# Mutational analysis of an antibody Fv modelled against a glutaredoxin domain-containing protein

The target was a glutaredoxin domain-containing protein from Microbacterium: MSVVTVWTKPGCGPCAAVKTALTAAKVPFVERDLSAPDAAEDLKRFQRRGLASTPITEYSVKAVPGLLPSEIGEVIDLWRSDHHVEQT

The starting Fv, numbered sequentially along its heavy (HC) and light (LC) chains, was: VH: EVKLVESEGGLVQPGSSMKFSCTASGFTFSYKIMAWVRQVPGKGLEWVANIGLDGSFIDYLDSLKSRFIISRDNAKNILYLQMSSLKSEDTATYYCARVGPTMVLAYWGQGTTLTVSS VL: DIVMTQSQKFMSTSVGDRVSVTCKASQNVEDYVAWYQQKPGQSPKALIYSASKRLSGVPDRFTGSGSGTDFTLTINNVQSEDLAYFCQQLSYGAGTFGGGTKLEIK

The two are predicted to dock like this:
């Protein structure tokens, strides 16, 4: 099963806000450096989709840029829908 | 099991408004992304709108977002589609759907037919 | 917008045959493609997601393949007449559907 990935770059201030939001939502995630040599193909696929800068929050089919709560919420909702998060 | 039941369709004149409801059972409604999809006669399937778990996000087909409103009532397990300024090209069978992995439309209602004709 | 093209609108086949339905995306959609079956007078039924993964309860005679822009649904042991098959890309937004392919059983 895929996990949420937060794509970052060194010195990305806004990236911390995304990680904080996912932590508060209790959504597990991994962090990956989009500037790393082994992310070259990932950078190209994001650029084809018009995603030019970090942070990028990705899960399954959803990849959203920036800090907009509604867009990050789409990623969270898809993850929760797939993982059937119990409230009790 | 999973059951999605759309409200009765109808025949309306151009410029009219109409509201569909979809009653859900057999699953925890508030845990699932829901959608409306339509099938236009002589054309194929067309996505209309998606809505997040508590209305946290809403996406529309761009051409419809000025006239269509998706909403949900998680206490009653009902999905809604409010349609205004209806046009003849809105004539279609409308389906309520439960979204699954990768946003696939995993479960569908029986559909309800809207006819917009002068 | 991403256009999904099912170039064959109709395909003739016989019960028991193996049939391949194709779908082309106008740009790279990775493996985010779904396939649906629709019987006359019924709502669509999801068969495949992520290009090759069957939904629960879908028989293994349905096999999805492809990635990027070219996708195929292979149907072994064709059993029904007048069925339609639709692809859908899911890469951005809710996605777009192909125009559909009807099987005509002889």
């Amino acid at each position: 099963m895929s996990v949420v990935t937060v794509w970052t770059k060194p010195g990305c201030g806004p990236c911390a806000a995304v990680k904080t939001a996912l932590t508060a939502a209790k959504v597990p995630f991994v962090e990956r450096d989009l500037s790393a040599p082994d992310a070259a193909e990932d950078l190209k696929r994001f650029q084809r989709r018009g995603l030019a800068s970090t942070p990028i929050t990705e899960y399954s089919v959803k990849a959203v840029p920036g800090l907009l709560p509604s867009e990050i919420g789409e990623v969270i909702d898809l993850w929760r829908s797939d993982h059937h998060v119990e409230q009790t | 099991e999973v059951k999605l039941v759309e409200s009765e369709g109808g025949l309306v004149q151009p410029g009219s408004s109409m509201k569909f409801s979809c009653t859900a059972s057999g699953f925890t409604f508030s845990y699932k992304i829901m959608a409306w999809v339509r099938q236009v006669p002589g054309k194929g399937l067309e996505w209309v709108a998606n809505i997040g778990l508590d209305g946290s996000f809403i996406d529309y087909l761009d051409s419809l977002k000025s006239r269509f409103i998706i909403s949900r009532d998680n206490a009653k397990n009902i999905l809604y589609l409010q349609m205004s300024s209806l046009k003849s090209e809105d004539t279609a069978t409308y389906y309520c759907a439960r979204v699954g992995p990768t946003m696939v439309l995993a479960y569908w209602g029986q559909g309800t037919t809207l006819t917009v004709s002068s | 917008d991403i256009v999904m093209t099912q170039s064959q609108k109709f395909m003739s086949t016989s019960v028991g045959d193996r049939v391949s339905v194709t779908c082309k995306a106008s740009q790279n959609v990775e493996d985010y493609v779904a396939w649906y079956q629709q019987k006359p007078g019924q709502s669509p039924k999801a068969l495949i997601y992520s290009a090759s993964k069957r939904l629960s309860g879908v028989p293994d005679r349905f096999t999805g393949s492809g990635s990027g822009t070219d996708f195929t649904l292979t149907i072994n042991n064709v059993q029904s007449e007048d069925l339609a098959y639709f692809c859908q890309q899911l890469s951005y937004g809710a996605g777009t559907f192909g125009g559909g392919t009807k099987l005509e059983i002889k």

All structures and outcomes described here were computed, and none was measured experimentally.

## 1. HC T102V and LC Y32L+L90V+Y92L

LC Tyr32 packed against target Ser60 and Val61 and hydrogen-bonded to the Ser60 backbone. HC Thr102 grazed both residues, LC Leu90 grazed Val61, and LC Tyr92 rested on target Arg49. The mutations likely disfavored complex formation strongly. No reliable pose emerged, perhaps because two broad aromatic surfaces were removed together.

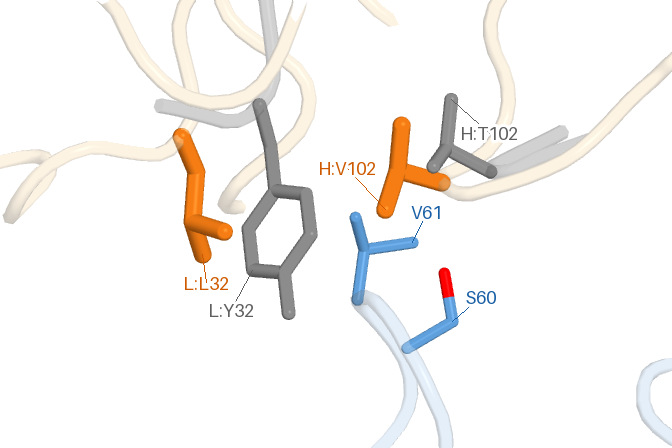
LC Y32L and HC T102V near target Ser60 and Val61, with old side chains gray, new ones orange and target residues blue. The close-ups each come from a single predicted structure, whose polar contacts are dashed; a bond that most other predictions lack is treated as absent in the text.

## 2. HC I33V+G52N+V99Y and LC Y32T

HC Ile33 packed on target Asp77 and Leu78, HC Gly52 and Val99 brushed target Asp77 and Ser81 respectively, and LC Tyr32 held its Ser60–Val61 site. Predicted affinity was far lower than for the template, the best design so far. The variant could not be placed confidently; shortening two packing residues may have contributed.

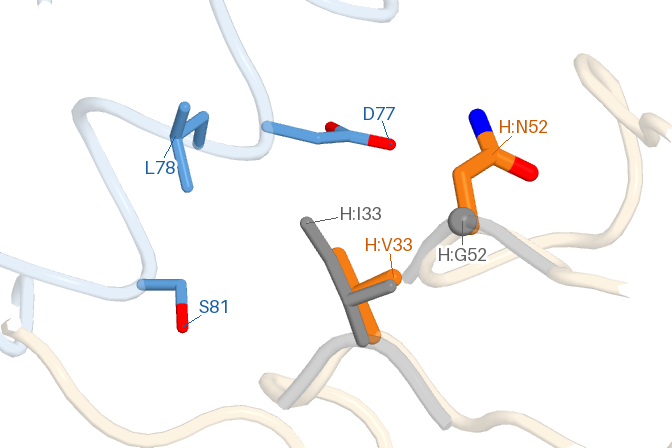
HC I33V+G52N overlaid on the template pose, with target Asp77, Leu78 and Ser81.

## 3. HC P101E and LC Y32W+L90F+Y92L

HC Pro101 lay at the edge of target Asp82, while the three LC residues faced target Ser60, Val61 and Arg49. The mutations were predicted to leave a much poorer binder. The pose was uncertain, but a carboxylate near Asp82 and crowding around Val61 were plausible liabilities.

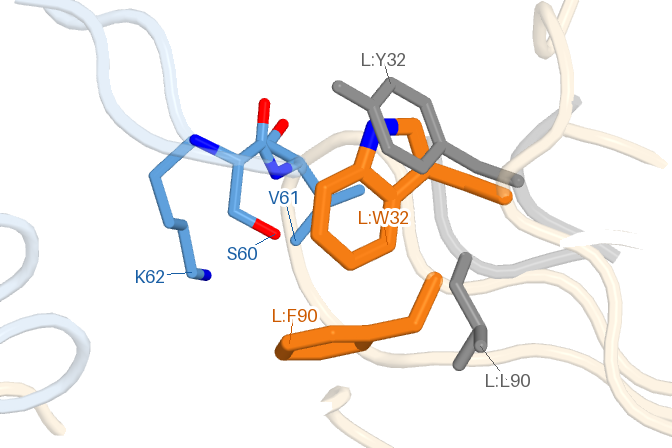
LC Y32W+L90F overlaid on the template pose, with target Ser60, Val61 and Lys62.

## 4. HC Y31Q+F57L

HC Tyr31 packed on target His84, and HC Phe57 on target Glu74 and Asp77. This pair greatly strengthened the modelled interaction and was carried into the template.

HC Gln31 kept the His84 contact, while HC Leu57 lay along the target helix at Ser70, Gly73 and Glu74. Glycine leaves a shallow hollow on a helix, which may have suited leucine. HC Thr28 gained packing on His84 and hydrogen bonds to target His84 and Glu86, possibly admitted by the slimmer residue at 31. Packing of HC Met103 on target Lys62 and LC Tyr92 on target Arg49 was lost. Neither mutation was tested alone.

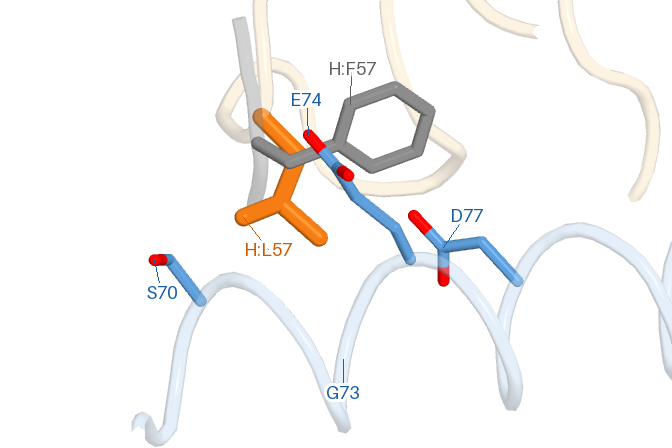
HC F57L beside target Ser70, Gly73, Glu74 and Asp77.

## 5. HC D54S+I58T+T102A and LC Y32F

HC Asp54 and Ile58 had no persistent target contacts. HC Thr102 grazed target Ser60, Val61 and Asp82, and LC Tyr32 still packed on the first two and bonded to Ser60. The combination likely favored complex formation, and it became the template.

LC Phe32 retained the packing without the hydrogen bond, suggesting that the ring mattered more than the hydroxyl. HC Ala102 still brushed Ser60 and Val61, and HC Met103 regained target Lys62, although HC Ile33 lost target Ser81 and LC Tyr92 lost Lys62. HC Ser54 and Thr58 made no steady contact. Removing a negative charge on the side facing an acidic helix might have helped, but the contacts did not clearly explain the gain.

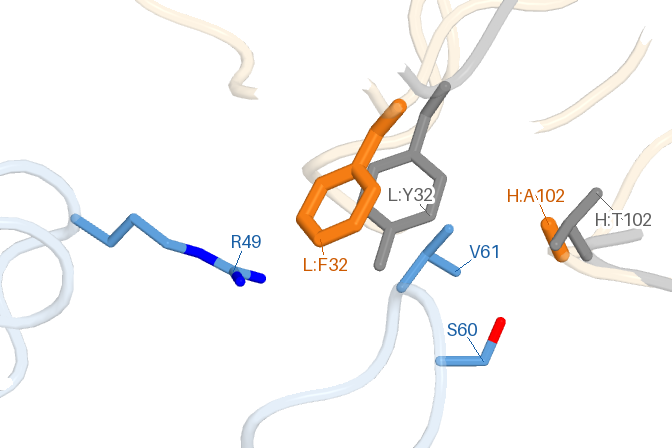
LC Y32F and HC T102A with target Arg49, Ser60 and Val61.

## 6. HC L57A+D59E+P101Q and LC F32W

HC Leu57 covered target Ser70, Gly73 and Glu74, with HC Asp59 near the like-charged Glu74. HC Pro101 grazed target Asp82, and LC Phe32 packed on target Ser60 and Val61. Computed affinity fell far below the template's.

The pose shifted: HC Ala57 only brushed Glu74, LC Trp32 lost Val61, and HC Met103 lost target Lys62. Alanine was probably too short to cover the helix, and tryptophan may have been too bulky.

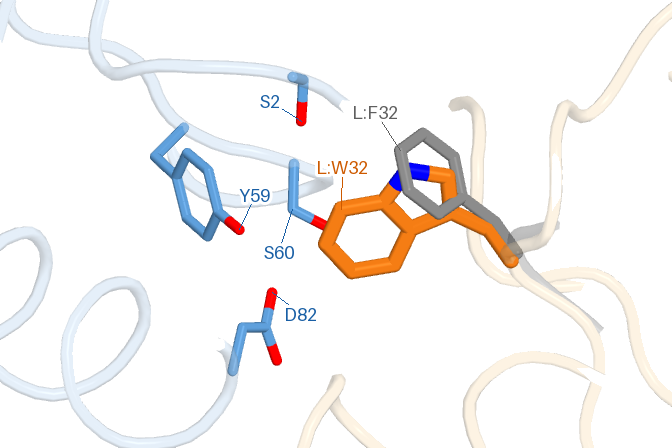
LC F32W with target Ser2, Tyr59, Ser60 and Asp82, the template overlaid on the new pose.

## 7. HC F27P+L53F+L57I and LC F32M

HC Leu53 packed on target Asp77 and Arg80 and bonded to Asp77 through its backbone. HC Phe27 grazed target Glu86, while HC Leu57 and LC Phe32 occupied the sites just described. The result was predicted to be a far poorer binder. No dependable pose was found, so reshaping three packing residues at once was only a plausible cause.

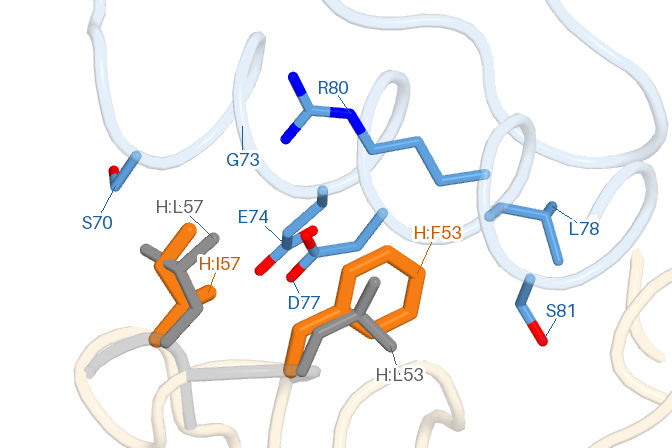
HC L53F+L57I overlaid on the template pose, with target Ser70, Gly73, Glu74, Asp77 and Arg80.

## 8. HC Q31L+K32H

HC Gln31 packed on target His84, and HC Lys32 hydrogen-bonded to the target Ser81 backbone. These mutations sharply weakened the predicted interaction.

HC Leu31 packed on His84 and target Glu86, but HC His32 merely brushed Ser81 and His84, and HC Thr28 lost its contacts with His84 and Glu86. Histidine lacks lysine's reach, and the added packing apparently could not replace the hydrogen bonds.

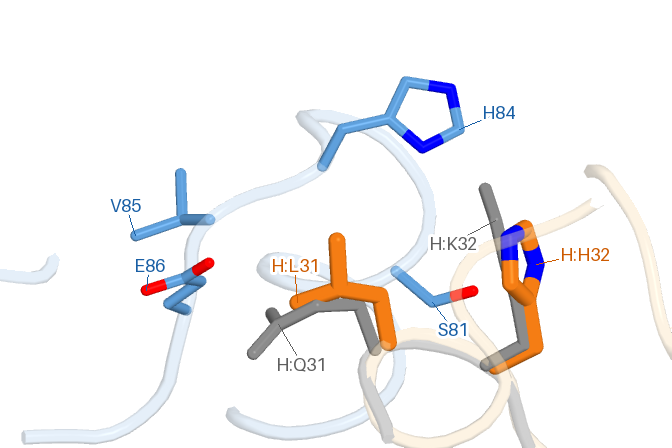
HC Q31L+K32H with target Ser81, His84, Val85 and Glu86.

## 9. HC I33A+L57V and LC N28L+Y92F

HC Ile33 and Leu57 packed along the target helix between Ser70 and Leu78. LC Asn28 grazed target Arg48, and LC Tyr92 lay on target Arg49, as it originally had. The set likely disfavored complex formation heavily. Its pose was unreliable, possibly because both helix-facing side chains were shortened.

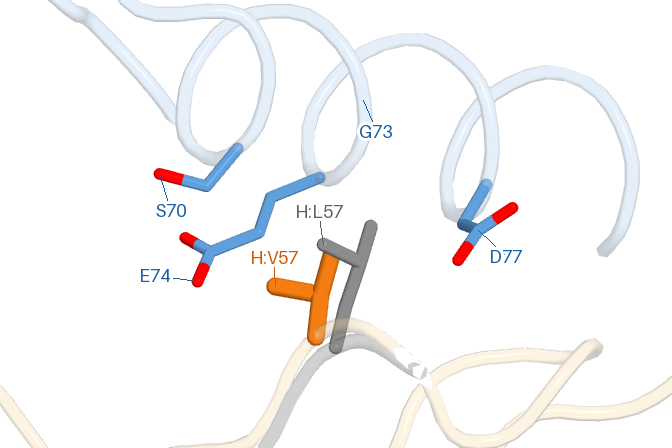
HC L57V overlaid on the template pose, with target Ser70, Gly73, Glu74 and Asp77.

## 10. HC G52N+D59L and LC L90M+Y92F

HC Gly52 grazed target Asp77, and HC Asp59 sat near target Glu74. LC Leu90 brushed target Val61, and LC Tyr92 packed on target Arg49. The variant's expected affinity was much lower than the template's.

HC Asn52 formed a hydrogen bond to Asp77, but HC Ile33 lost its Asp77 packing, HC Leu53 its backbone bond and HC Leu57 its contact with target Gly73. A side chain at 52 may have wedged these neighbours away. HC Leu59 and LC Phe92 had no steady contacts, and removing the like-charge pair did not rescue the design.

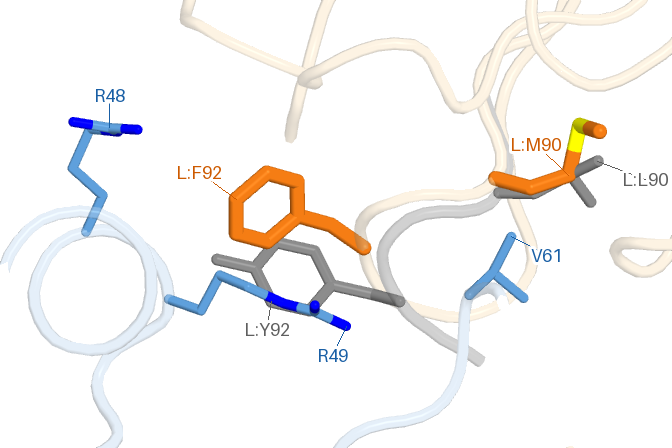
LC L90M+Y92F with target Arg48, Arg49 and Val61.

## 11. HC L53V and LC L90F

HC Leu53 spanned target Asp77 and Arg80, whereas LC Leu90 only skimmed target Val61. The pair was predicted to make a substantially poorer binder.

HC Val53 kept its Asp77 contacts but no longer reached Arg80. LC Phe90 packed on Val61 and HC Ile33 gained target Ser81, apparently without compensating.

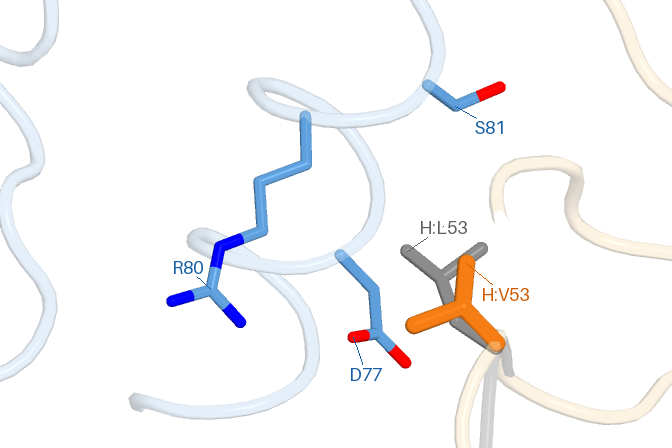
HC L53V with target Asp77, Arg80 and Ser81.

## 12. HC L53I+L57Y

These two HC leucines together covered the target helix from Ser70 to Arg80. Replacing them greatly weakened the modelled interaction.

HC Tyr57 kept the existing contacts and added target Asp77, while HC Ile53 lost Arg80. Isoleucine, like valine, branches close to the backbone and may have been the wrong shape to reach it, although the tyrosine could have shared responsibility.

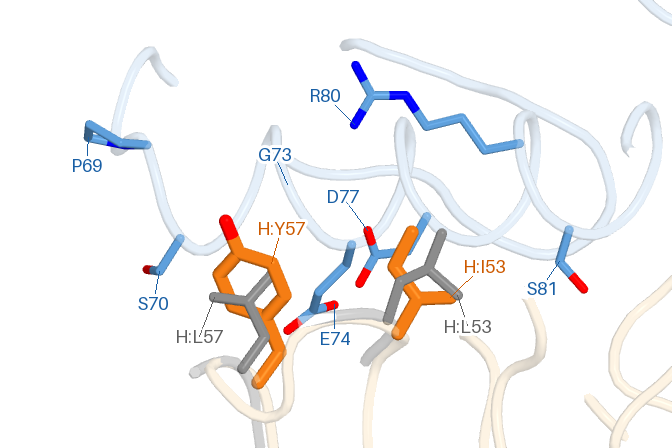
HC L53I+L57Y with target Ser70, Gly73, Glu74, Asp77 and Arg80.

## 13. HC F27N+L53D+V99T+A102K

HC Leu53 lay on target Asp77 and Arg80. The other three residues only grazed the target: HC Phe27 at Glu86, Val99 at Ser81, and Ala102 at Ser60 and Val61. The mutations likely disfavored complex formation severely. No trustworthy pose resulted; repulsion between HC Asp53 and target Asp77 was one possible cause.

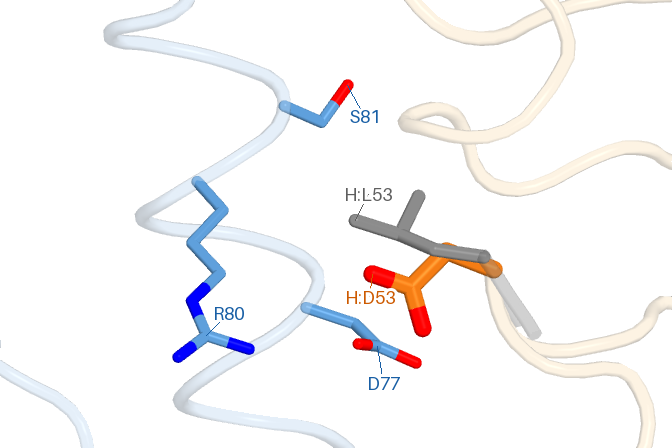
HC L53D overlaid on the template pose, with target Asp77, Arg80 and Ser81.

## 14. HC Q31Y+P101K+A102T and LC F32Y

Three of these mutations restored starting residues. HC Gln31 had packed on target His84, HC Pro101 had grazed target Asp82, and HC Ala102 and LC Phe32 had faced target Ser60 and Val61. Predicted affinity was far lower than the template's.

LC Tyr32 recovered its Ser60 bond, HC Thr102 packed on Val61, HC Tyr31 bonded to target Glu86, and HC Lys32 bonded to His84. However, HC Lys101 only brushed Asp82, and HC Thr28 lost its contacts. As in step 8, the residue at HC 31 reached Glu86 and may have displaced the threonine.

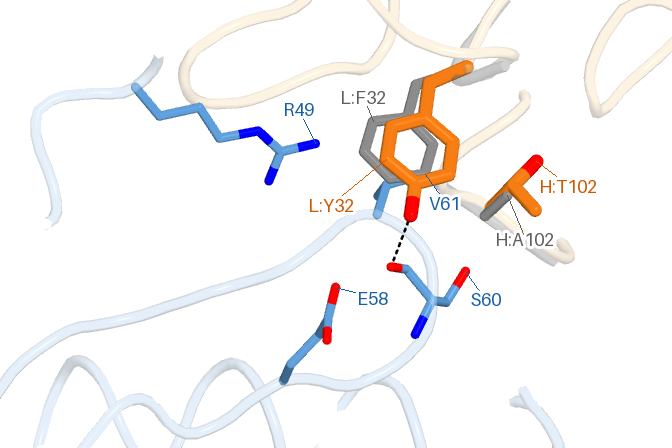
LC F32Y and HC A102T with target Arg49, Glu58, Ser60 and Val61.

## 15. HC P101K+A102G and LC F32K+L55Q

HC Pro101 bordered target Asp82, HC Ala102 and LC Phe32 faced target Ser60 and Val61, and LC Leu55 had no lasting contact. The set was predicted to leave a much poorer binder. No pose was well defined; a charge replacing the ring against Val61, or a floppier CDR-H3, could have contributed.

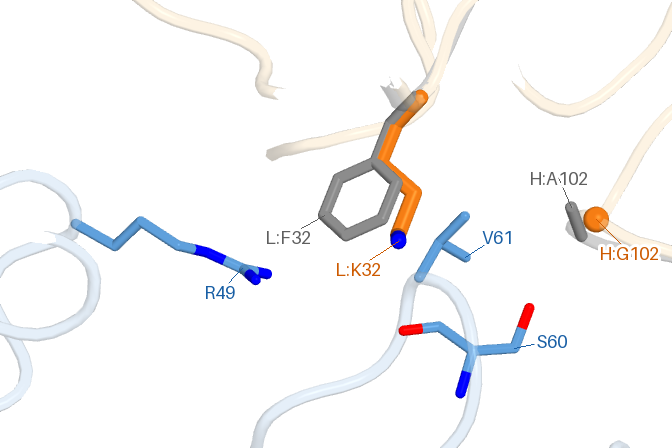
LC F32K and HC A102G overlaid on the template pose, with target Arg49, Ser60 and Val61.

## 16. HC L53I+G100T

HC Leu53 packed on target Asp77 and Arg80, and HC Gly100 grazed target Leu78 and Asp82. The pair weakened the computed interaction by a large margin.

HC Thr100 only brushed target Ser81 and Asp82, and HC Ile53 again lost Arg80. That recurring loss implicated position 53, though no variant isolated it.

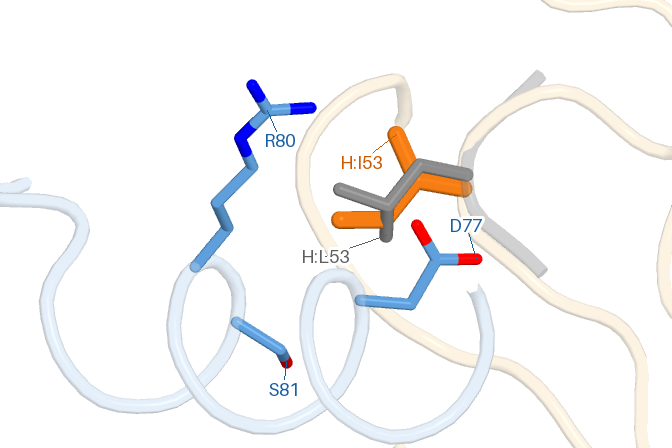
HC L53I with target Asp77, Arg80 and Ser81.

## Final design and requirements of the target

The best design came from step 5 and carried HC Y31Q+D54S+F57L+I58T+T102A and LC Y32F. Its interface was modelled confidently, and it was predicted to bind far better than the starting Fv: VH: EVKLVESEGGLVQPGSSMKFSCTASGFTFSQKIMAWVRQVPGKGLEWVANIGLSGSLTDYLDSLKSRFIISRDNAKNILYLQMSSLKSEDTATYYCARVGPAMVLAYWGQGTTLTVSS VL: DIVMTQSQKFMSTSVGDRVSVTCKASQNVEDFVAWYQQKPGQSPKALIYSASKRLSGVPDRFTGSGSGTDFTLTINNVQSEDLAYFCQQLSYGAGTFGGGTKLEIK

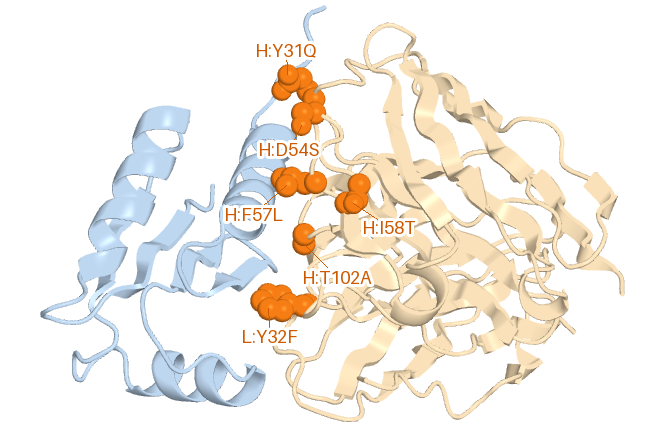
The final complex, with the target pale blue, the binder pale orange and mutated side chains as orange spheres.

The predictions favored aliphatic side chains along the target helix: HC Leu57 over Ser70, Gly73 and Glu74, HC Leu53 across Asp77 and Arg80, and HC Ile33 on Asp77 and Leu78, with glycine kept at HC 52. Toward the target's C-terminus they favored polar partners: HC Lys32 for the Ser81 backbone, HC Thr28 for His84 and Glu86, and HC Gln31 alongside. Target Val61 was covered by LC Phe32 and HC Met103, the latter also reaching Lys62 and Leu78. LC Tyr92 packed on target Arg49, and LC Glu30 formed a salt bridge with target Arg45.

The changes to avoid, on these predictions, were shortening or β-branching the two HC leucines, placing anything but phenylalanine or tyrosine at LC 32, and adding contacts at the expense of HC Thr28. Because every step combined mutations, these preferences remained inferences about individual positions.